# Editing a minibinder against a DUF523 domain-containing protein

The target was a DUF523 domain-containing protein from unclassified Theionarchaea.

Target sequence: MNKYVLICHCLLDPLTRTRGTKRISRDIIGVLIENDISLIQLPCPELMYGFSRPPRDKEDYDTPEYRDYCRYLAEDVVTTLRKYHDFTAVGLVSIGGSPSCGAQRTHKKGRHAAEPGVFIEELQYILQEEGISLNIMDNDLLENSAALTHFLSYSEDESSYE

Starting binder: SIFSLARPVMRRVRRALRRELDEREERGDGDMEEFLDEFDAFLRRLRELVFEARKEGDKEGLYRFVREVLQ

Predicted starting complex, target first:
């Protein structure tokens, strides 16, 4: 086992999701296991921050304190990437539509928006600052078989950087 | 915020890790186990101090740790 995927907390532990949210497909987990890919669970920014009643929209999360917390967690993610430089990072599976953990899509002003959630946005800033390329894809986009095949082969094209 | 206090420590530790990895590669295959154990211990302590500062309001341990690391 020489490859890993970073995976958002709620994909592995959906019990941490806010009650009343839609179920999310976890089929990607089975595919990753079948391909002998290690799964590294990311912290849940919303749970660890301790919202008593988590809001639904990105703008409600976009406060200086939550941004600082997400930045702190994202520094830890980058540190994990550095520690595991001997292994191949295939990518990060995010949660489409999440106000914290979406990559291509978040929830904003009661609708979907083509932008990342707060946690993924802070992670992307640090990755850019550090010169690290990481393929971050929303879970629902990976339901397309061509997208999934490309995601699983990403590391073979990019593993030589760093 | 207390989270912004921890970030410079994490960046410094990350730079030290990158420097050590580069030196290992230059010398050939070195034993990284002791260094990685120390690295993990530092991060674990930092996370614990941030948690205590946030949950218990006791920031003194975190301030001391940050000052010691950053000099």
């Amino acid at each position: 086992m020489n490859k890993y995927v970073l995976i958002c907390h709620c994909l592995l532990d959906p019990l941490t999701r806010t009650r009343g949210t839609k179920r999310i497909s976890r089929d990607i987990i089975g595919v990753l296991i079948e391909n002998d890919i290690s799964l590294i669970q990311l912290p849940c920014p919303e749970l660890m921050y301790g919202f008593s009643r988590p809001p639904r929209d990105k703008e409600d999360y976009d406060t200086p304190e939550y941004r600082d917390y997400c930045r702190y967690l994202a520094e830890d993610v980058v540190t994990t990437l550095r520690k595991y430089h001997d292994f191949t990072a295939v990518g990060l599976v995010s949660i489409g539509g999440s106000p914290s953990c979406g990559a291509q899509r978040t929830h904003k002003k009661g609708r979907h928006a083509a932008e990342p959630g707060v946690f993924i946005e802070e992670l992307q800033y640090i990755l850019q600052e550090e010169g690290i390329s990481l393929n971050i894809m929303d879970n629902d986009l990976l339901e397309n078989s061509a997208a999934l095949t490309h995601f699983l082969s990403y590391s073979e094209d990019e593993s030589s950087y760093e | 915020s207390i989270f912004s206090l921890a970030r410079p420590v994490m960046r410094r530790v990350r730079r030290a890790l990158r420097r050590e990895l580069d030196e290992r590669e230059e010398r050939g295959d070195g034993d990284m186990e002791e260094f990685l154990d120390e690295f993990d211990a530092f991060l674990r302590r930092l996370r614990e101090l941030v948690f205590e500062a946030r949950k218990e309001g006791d920031k003194e341990g975190l301030y001391r740790f940050v000052r010691e690391v950053l000099q």

Nothing here was measured: all structures and effects on binding were predicted by computation.

## Charged side chains on the two helices

We began with R18E, in the binder's first helix, where Arg18 sat close to another positive residue, the target's Arg82. This variant came out far ahead in the prediction. Glu18 formed a salt bridge with Arg82, and turning repulsion into attraction probably outweighed its closeness to the target's Glu130. Nearby, binder Arg15 replaced Arg11 as a partner of Glu130, while binder Arg7 left the target's Glu129 and touched its Tyr72. R18E entered the working design.

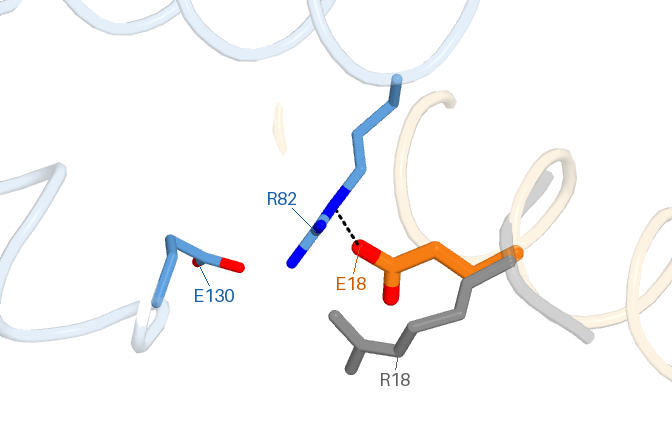
R18E beside target Arg82 and Glu130, with the old side chain gray, the new one orange and the target's residues blue. The close-ups each come from a single predicted structure, whose polar contacts are dashed; the description keeps to bonds found in a majority of the models.

E52R reversed a charge on the second helix, where Glu52 had no lasting contact with the target. The modelled interaction stayed about the same. Arg52 found no steady partner either, which likely explained the indifference, and the edit was dropped.

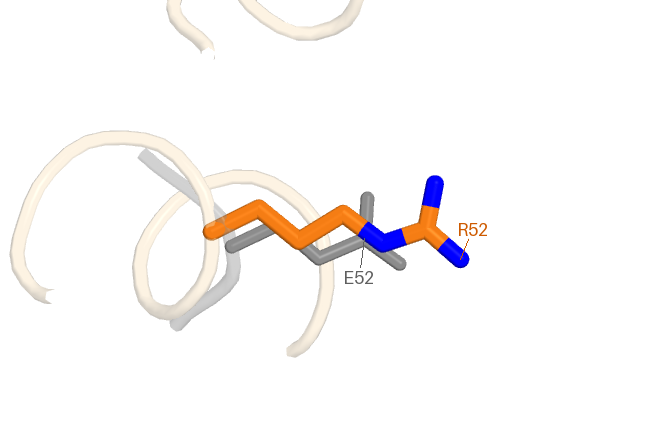
E52R, with no target residue near enough to draw.

## Around the target's Tyr72 and Asp76

M10A shortened a first-helix methionine that lay against the target's Tyr72, Glu75 and Asp76. It was predicted to destabilize the complex severely. The binder could no longer be placed reliably, suggesting that Met10 supplied important packing, and the methionine stayed.

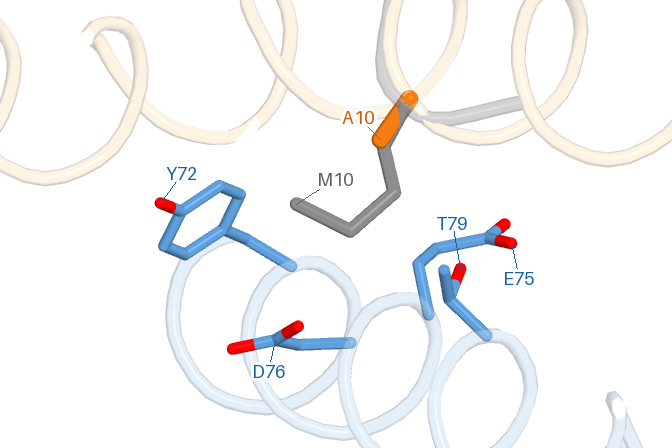
M10A superimposed on the earlier pose, with target Tyr72, Glu75, Asp76 and Thr79.

On the second helix, V50R changed a valine that also rested on the target's Tyr72. The variant fell far behind in the prediction and was set aside. No dependable bound arrangement emerged; a long, charged side chain presumably fitted poorly where a compact, nonpolar one had met the ring.

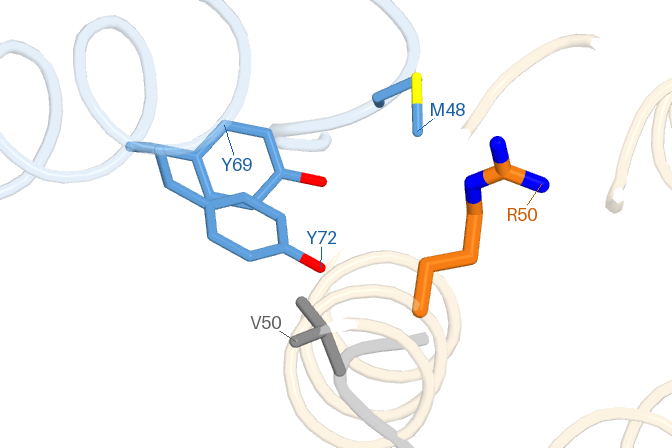
V50R with target Met48, Tyr69 and Tyr72.

One turn away, R47K exchanged an arginine that formed a salt bridge with the target's Asp76. The modelled interaction got stronger. Lys47 kept that bridge, binder Ser4 gained a hydrogen bond to the target's Asp68, and binder Phe39 lost contact with the target's Lys83. Lysine may have let the helices settle a little differently, though the local contacts did not explain the gain. The working design now carried R18E/R47K.

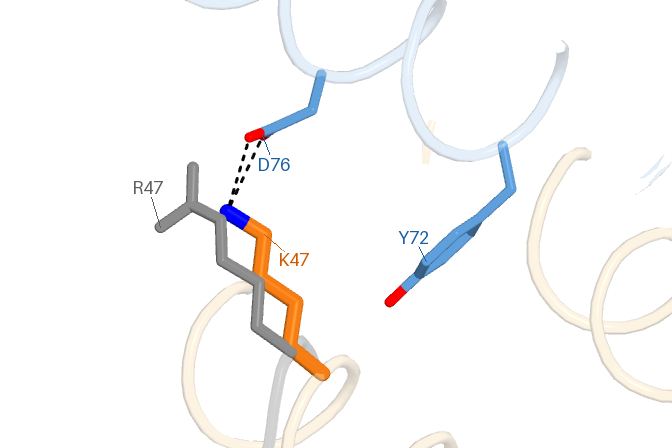
R47K with target Tyr72 and Asp76.

R44A removed another second-helix arginine, one with no persistent partner on the target. The edit was computed to be highly unfavorable and was discarded. Ala44 made no steady contact either, and the distant bond from binder Ser4 to Asp68 disappeared. The cause was unclear, although Arg44 might have supported the binder's own fold or charge balance.

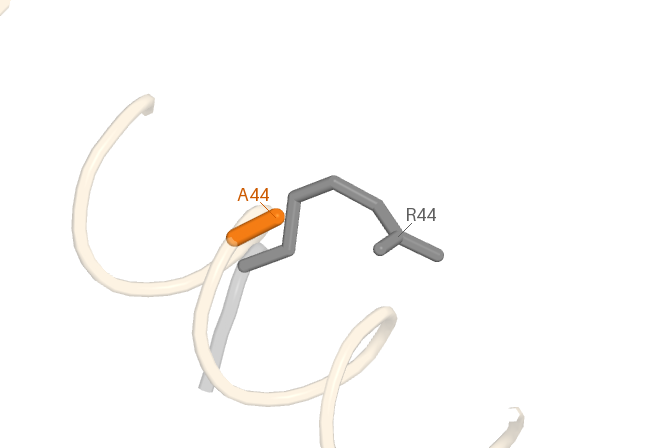
R44A, with no target residue within drawing range.

Back on the first helix, R7F replaced an arginine that leaned on the target's Arg71 and Glu75, sharing the charge of the former and forming a salt bridge with the latter. The prediction put this variant far behind, so Arg7 remained. With phenylalanine, the binding position was uncertain. The attraction to Glu75 was probably worth more than any relief from the nearby positive charge.

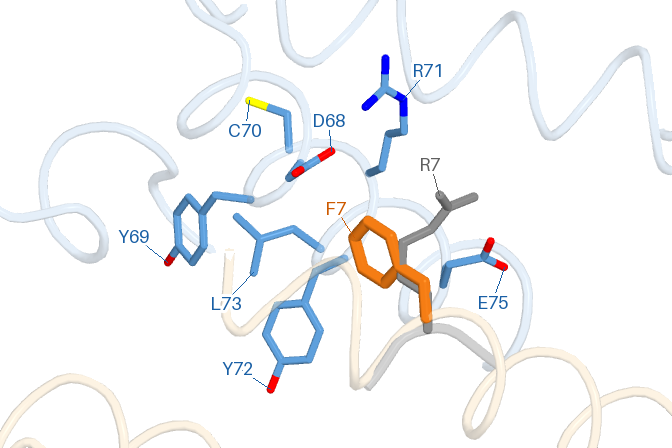
R7F overlaid on the earlier pose, with target residues including Arg71, Tyr72 and Glu75.

L43Q put a polar group on the second helix, where Leu43 only grazed the target's Thr79. Predicted binding was essentially unchanged. Gln43 just brushed Asp76 and Thr79, apparently too lightly to matter, and the working design kept leucine.

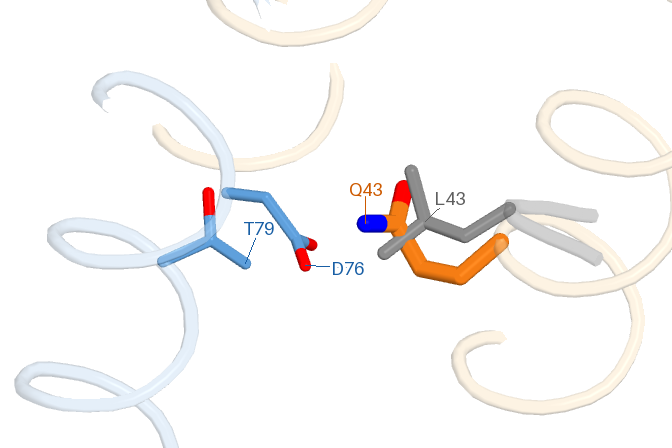
L43Q with target Asp76 and Thr79.

## The flanks near the target's Asp68 and Thr79

F3T altered the start of the first helix, where Phe3 nestled against the target's Asp68, Tyr69 and Tyr72. The modelled interaction became much weaker, and the edit was rejected. Thr3 still touched both tyrosines and hydrogen-bonded to Asp68, including its backbone. Binder Arg54 reached Tyr69, while Ser4 lost its bond to Asp68. The new polar contacts seemed a poor substitute for a broad aromatic surface.

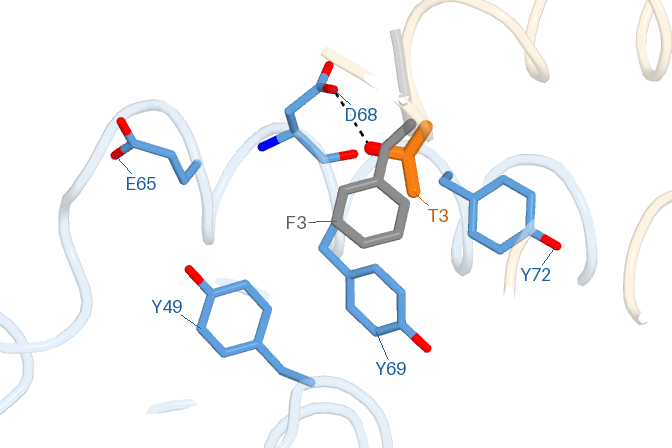
F3T with target Tyr49, Glu65, Asp68, Tyr69 and Tyr72.

Next door, S4Y enlarged the serine that hydrogen-bonded to the target's Asp68. This was computed to be strongly unfavorable, leaving Ser4 in place. No trustworthy placement of the binder resulted; perhaps tyrosine was too bulky to offer its hydroxyl at the same short range.

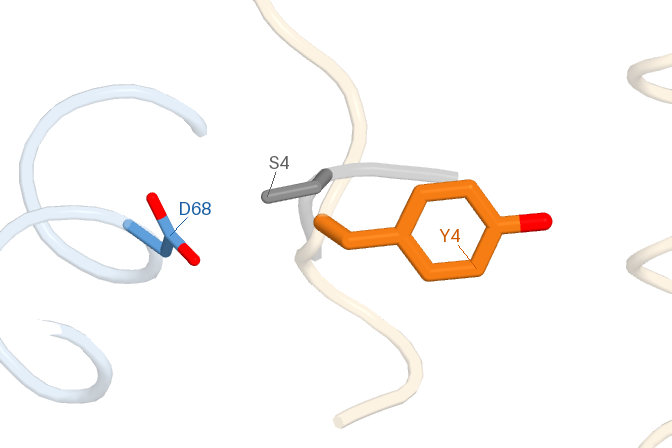
S4Y placed on the earlier pose, beside target Asp68.

F39P changed a second-helix phenylalanine resting on the target's Thr79. The variant finished far behind in the prediction and was not kept. Its bound arrangement was unresolved. Proline lacks the backbone hydrogen used in helical hydrogen bonding, so it may have distorted the helix as well as removing the ring's contact.

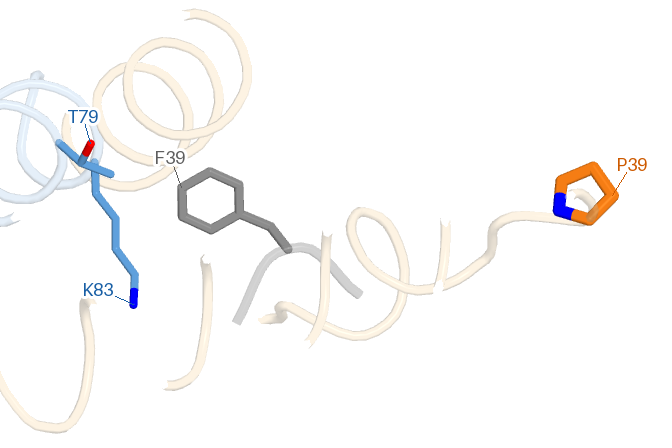
F39P superimposed on the earlier pose, with target Thr79 and Lys83.

In the binder's N-terminal loop, S1Y replaced another serine hydrogen-bonded to the target's Asp68. The edit was predicted to destabilize the complex greatly, and serine was retained. The model gave no reliable set of new contacts. As at position 4, a small hydrogen-bond donor plausibly suited the aspartate better than a large ring.

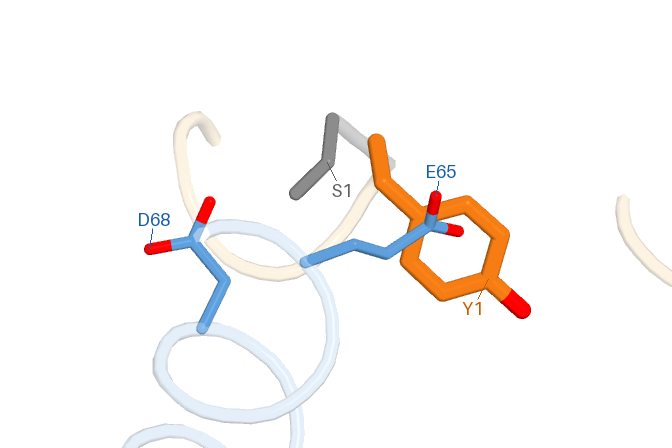
S1Y overlaid on the earlier pose, with target Glu65 and Asp68.

## Along the target helix from Tyr72 to Arg82

V50M revisited the binder valine that touched the target's Tyr72. The modelled interaction weakened sharply, and Val50 stayed. Met50 still met Tyr72, so the contacts alone gave no explanation. Taken with V50R, the result suggested a need for a short side chain, beyond simply an uncharged one.

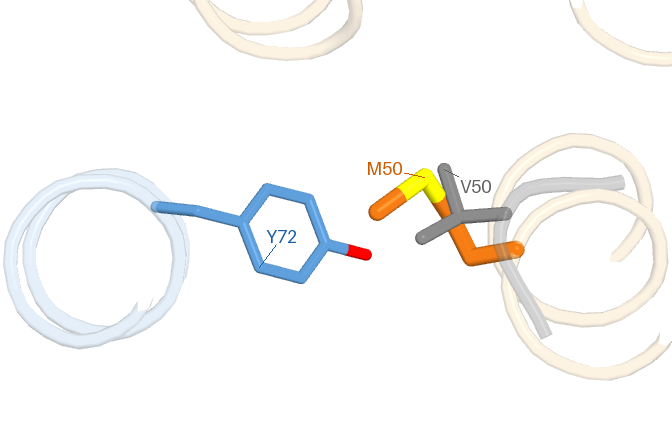
V50M beside target Tyr72.

M10A was then tried with Lys47 present, again removing the methionine's packing against the target's Tyr72, Glu75 and Asp76. It came out behind in the prediction and was dropped. Ala10 scarcely reached Tyr72 and Glu75, binder Arg14 lost its hydrogen bonds to Thr79 and the Glu75 backbone, and Ser4 let go of Asp68. Binder Phe3 picked up the target's Tyr49 and Glu65, and binder Arg11 paired with Glu130, but these gains apparently could not offset the gap in the middle.

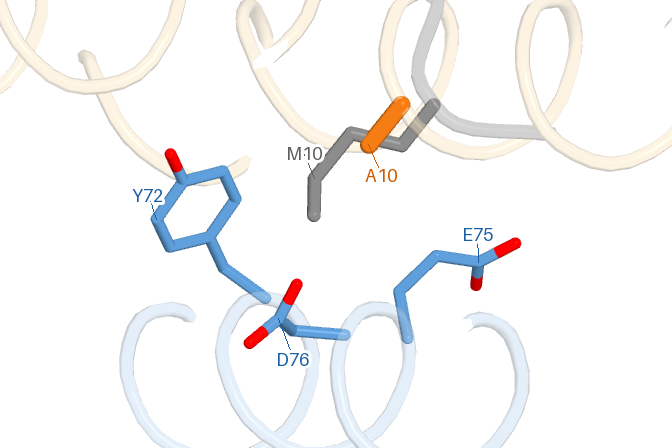
M10A with target Tyr72, Glu75 and Asp76.

A6G took away the first-helix methyl group that sat against the target's Tyr72. The computed effect was very unfavorable, so the edit went no further. The binder had no well-defined position, possibly because glycine both removed that contact and loosened the helix.

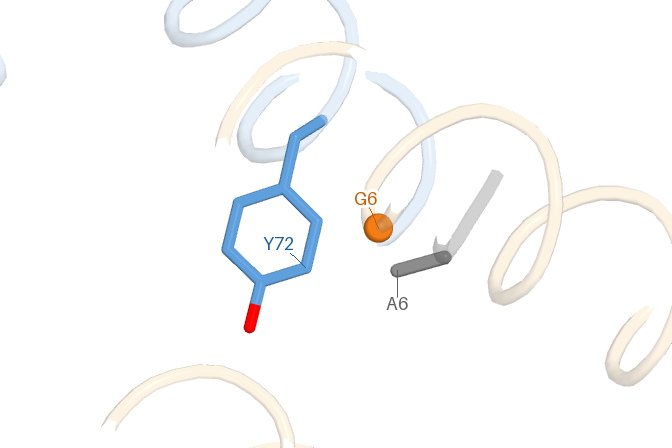
A6G placed on the earlier pose, beside target Tyr72.

A6L instead enlarged the same alanine beside the target's Tyr72. It too was predicted to be strongly destabilizing, and Ala6 was kept. Leu6 touched Tyr72, but binder Phe3 lost that ring and contacted the target's Glu65. Binder Val50 gained the target's Tyr69, and Ser4 lost Asp68. The extra bulk probably displaced neighboring packing, making alanine the best fit of the sizes tried.

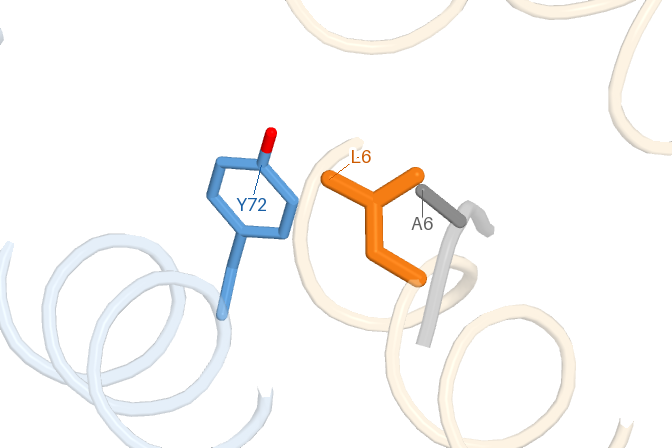
A6L beside target Tyr72.

R14A trimmed a first-helix arginine that formed salt bridges with the target's Glu75 and Glu130, hydrogen-bonded to Thr79 and the Glu75 backbone, and lay along Val78, Thr79 and Arg82. The modelled interaction got far weaker, and Arg14 remained. No convincing complex emerged, most likely because alanine could replace neither the charged tip nor the long stem.

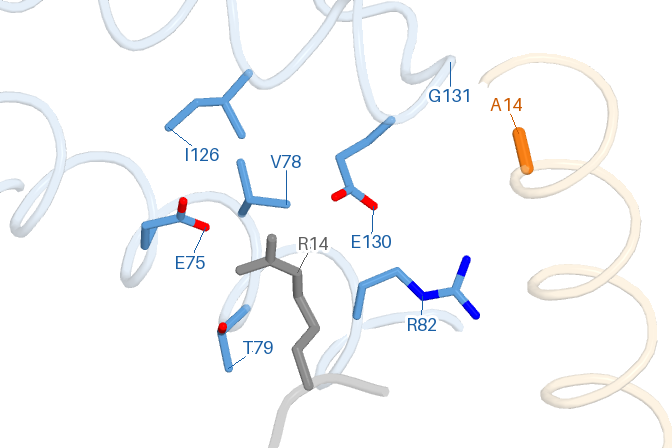
R14A superimposed on the earlier pose, with target residues including Glu75, Val78, Thr79, Arg82 and Glu130.

M10L put a branched, nonpolar side chain where Met10 spanned the target's Tyr72, Glu75 and Asp76. The edit was computed to be unfavorable and was not adopted. Leu10 touched the same residues, although binder Ser4 lost its bond to Asp68. Methionine's flexible reach may have followed this surface better than either leucine or alanine could.

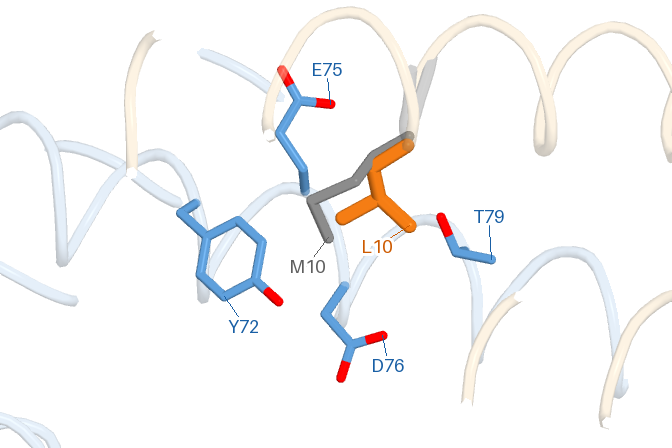
M10L with target Tyr72, Glu75, Asp76 and Thr79.

## The interface as a whole

The best design was R18E/R47K, which came out far ahead of the starting binder in the prediction and had a confidently modelled interface.

Final binder: SIFSLARPVMRRVRRALERELDEREERGDGDMEEFLDEFDAFLRRLKELVFEARKEGDKEGLYRFVREVLQ

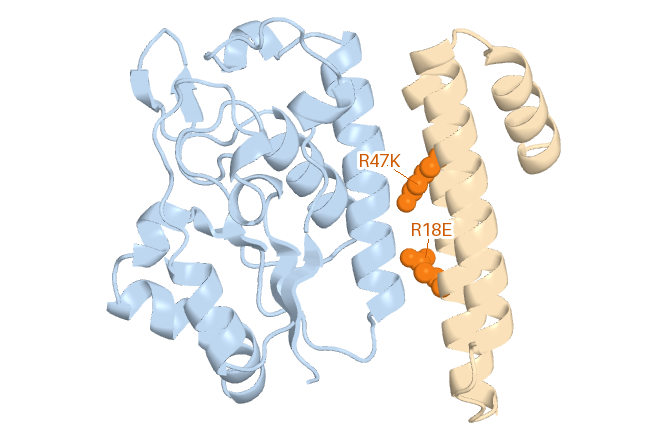
The final complex, with the target pale blue, the binder pale orange and the side chains changed by R18E/R47K as orange spheres.

So what did this target want from a binder? Around its Tyr72, the predictions favored closely fitted nonpolar side chains: aromatic Phe3, small Ala6, flexible Met10 and compact Val50. Beside that patch they favored complementary charges, with binder Arg7 facing Glu75, Arg14 reaching Glu75 and Glu130, Glu18 facing Arg82, and lysine in preference to arginine at position 47, opposite Asp76. Near the target's Asp68, they preferred serine to tyrosine at binder positions 1 and 4.

The predictions argued against placing a positive charge at position 18, resizing the side chains around Tyr72, or introducing glycine or proline at the helical contacts tested. Binder positions 43 and 52 each tolerated the edit tried, but Arg44 was favored over alanine despite having no steady target contact, so a residue away from the interface was not necessarily free to change.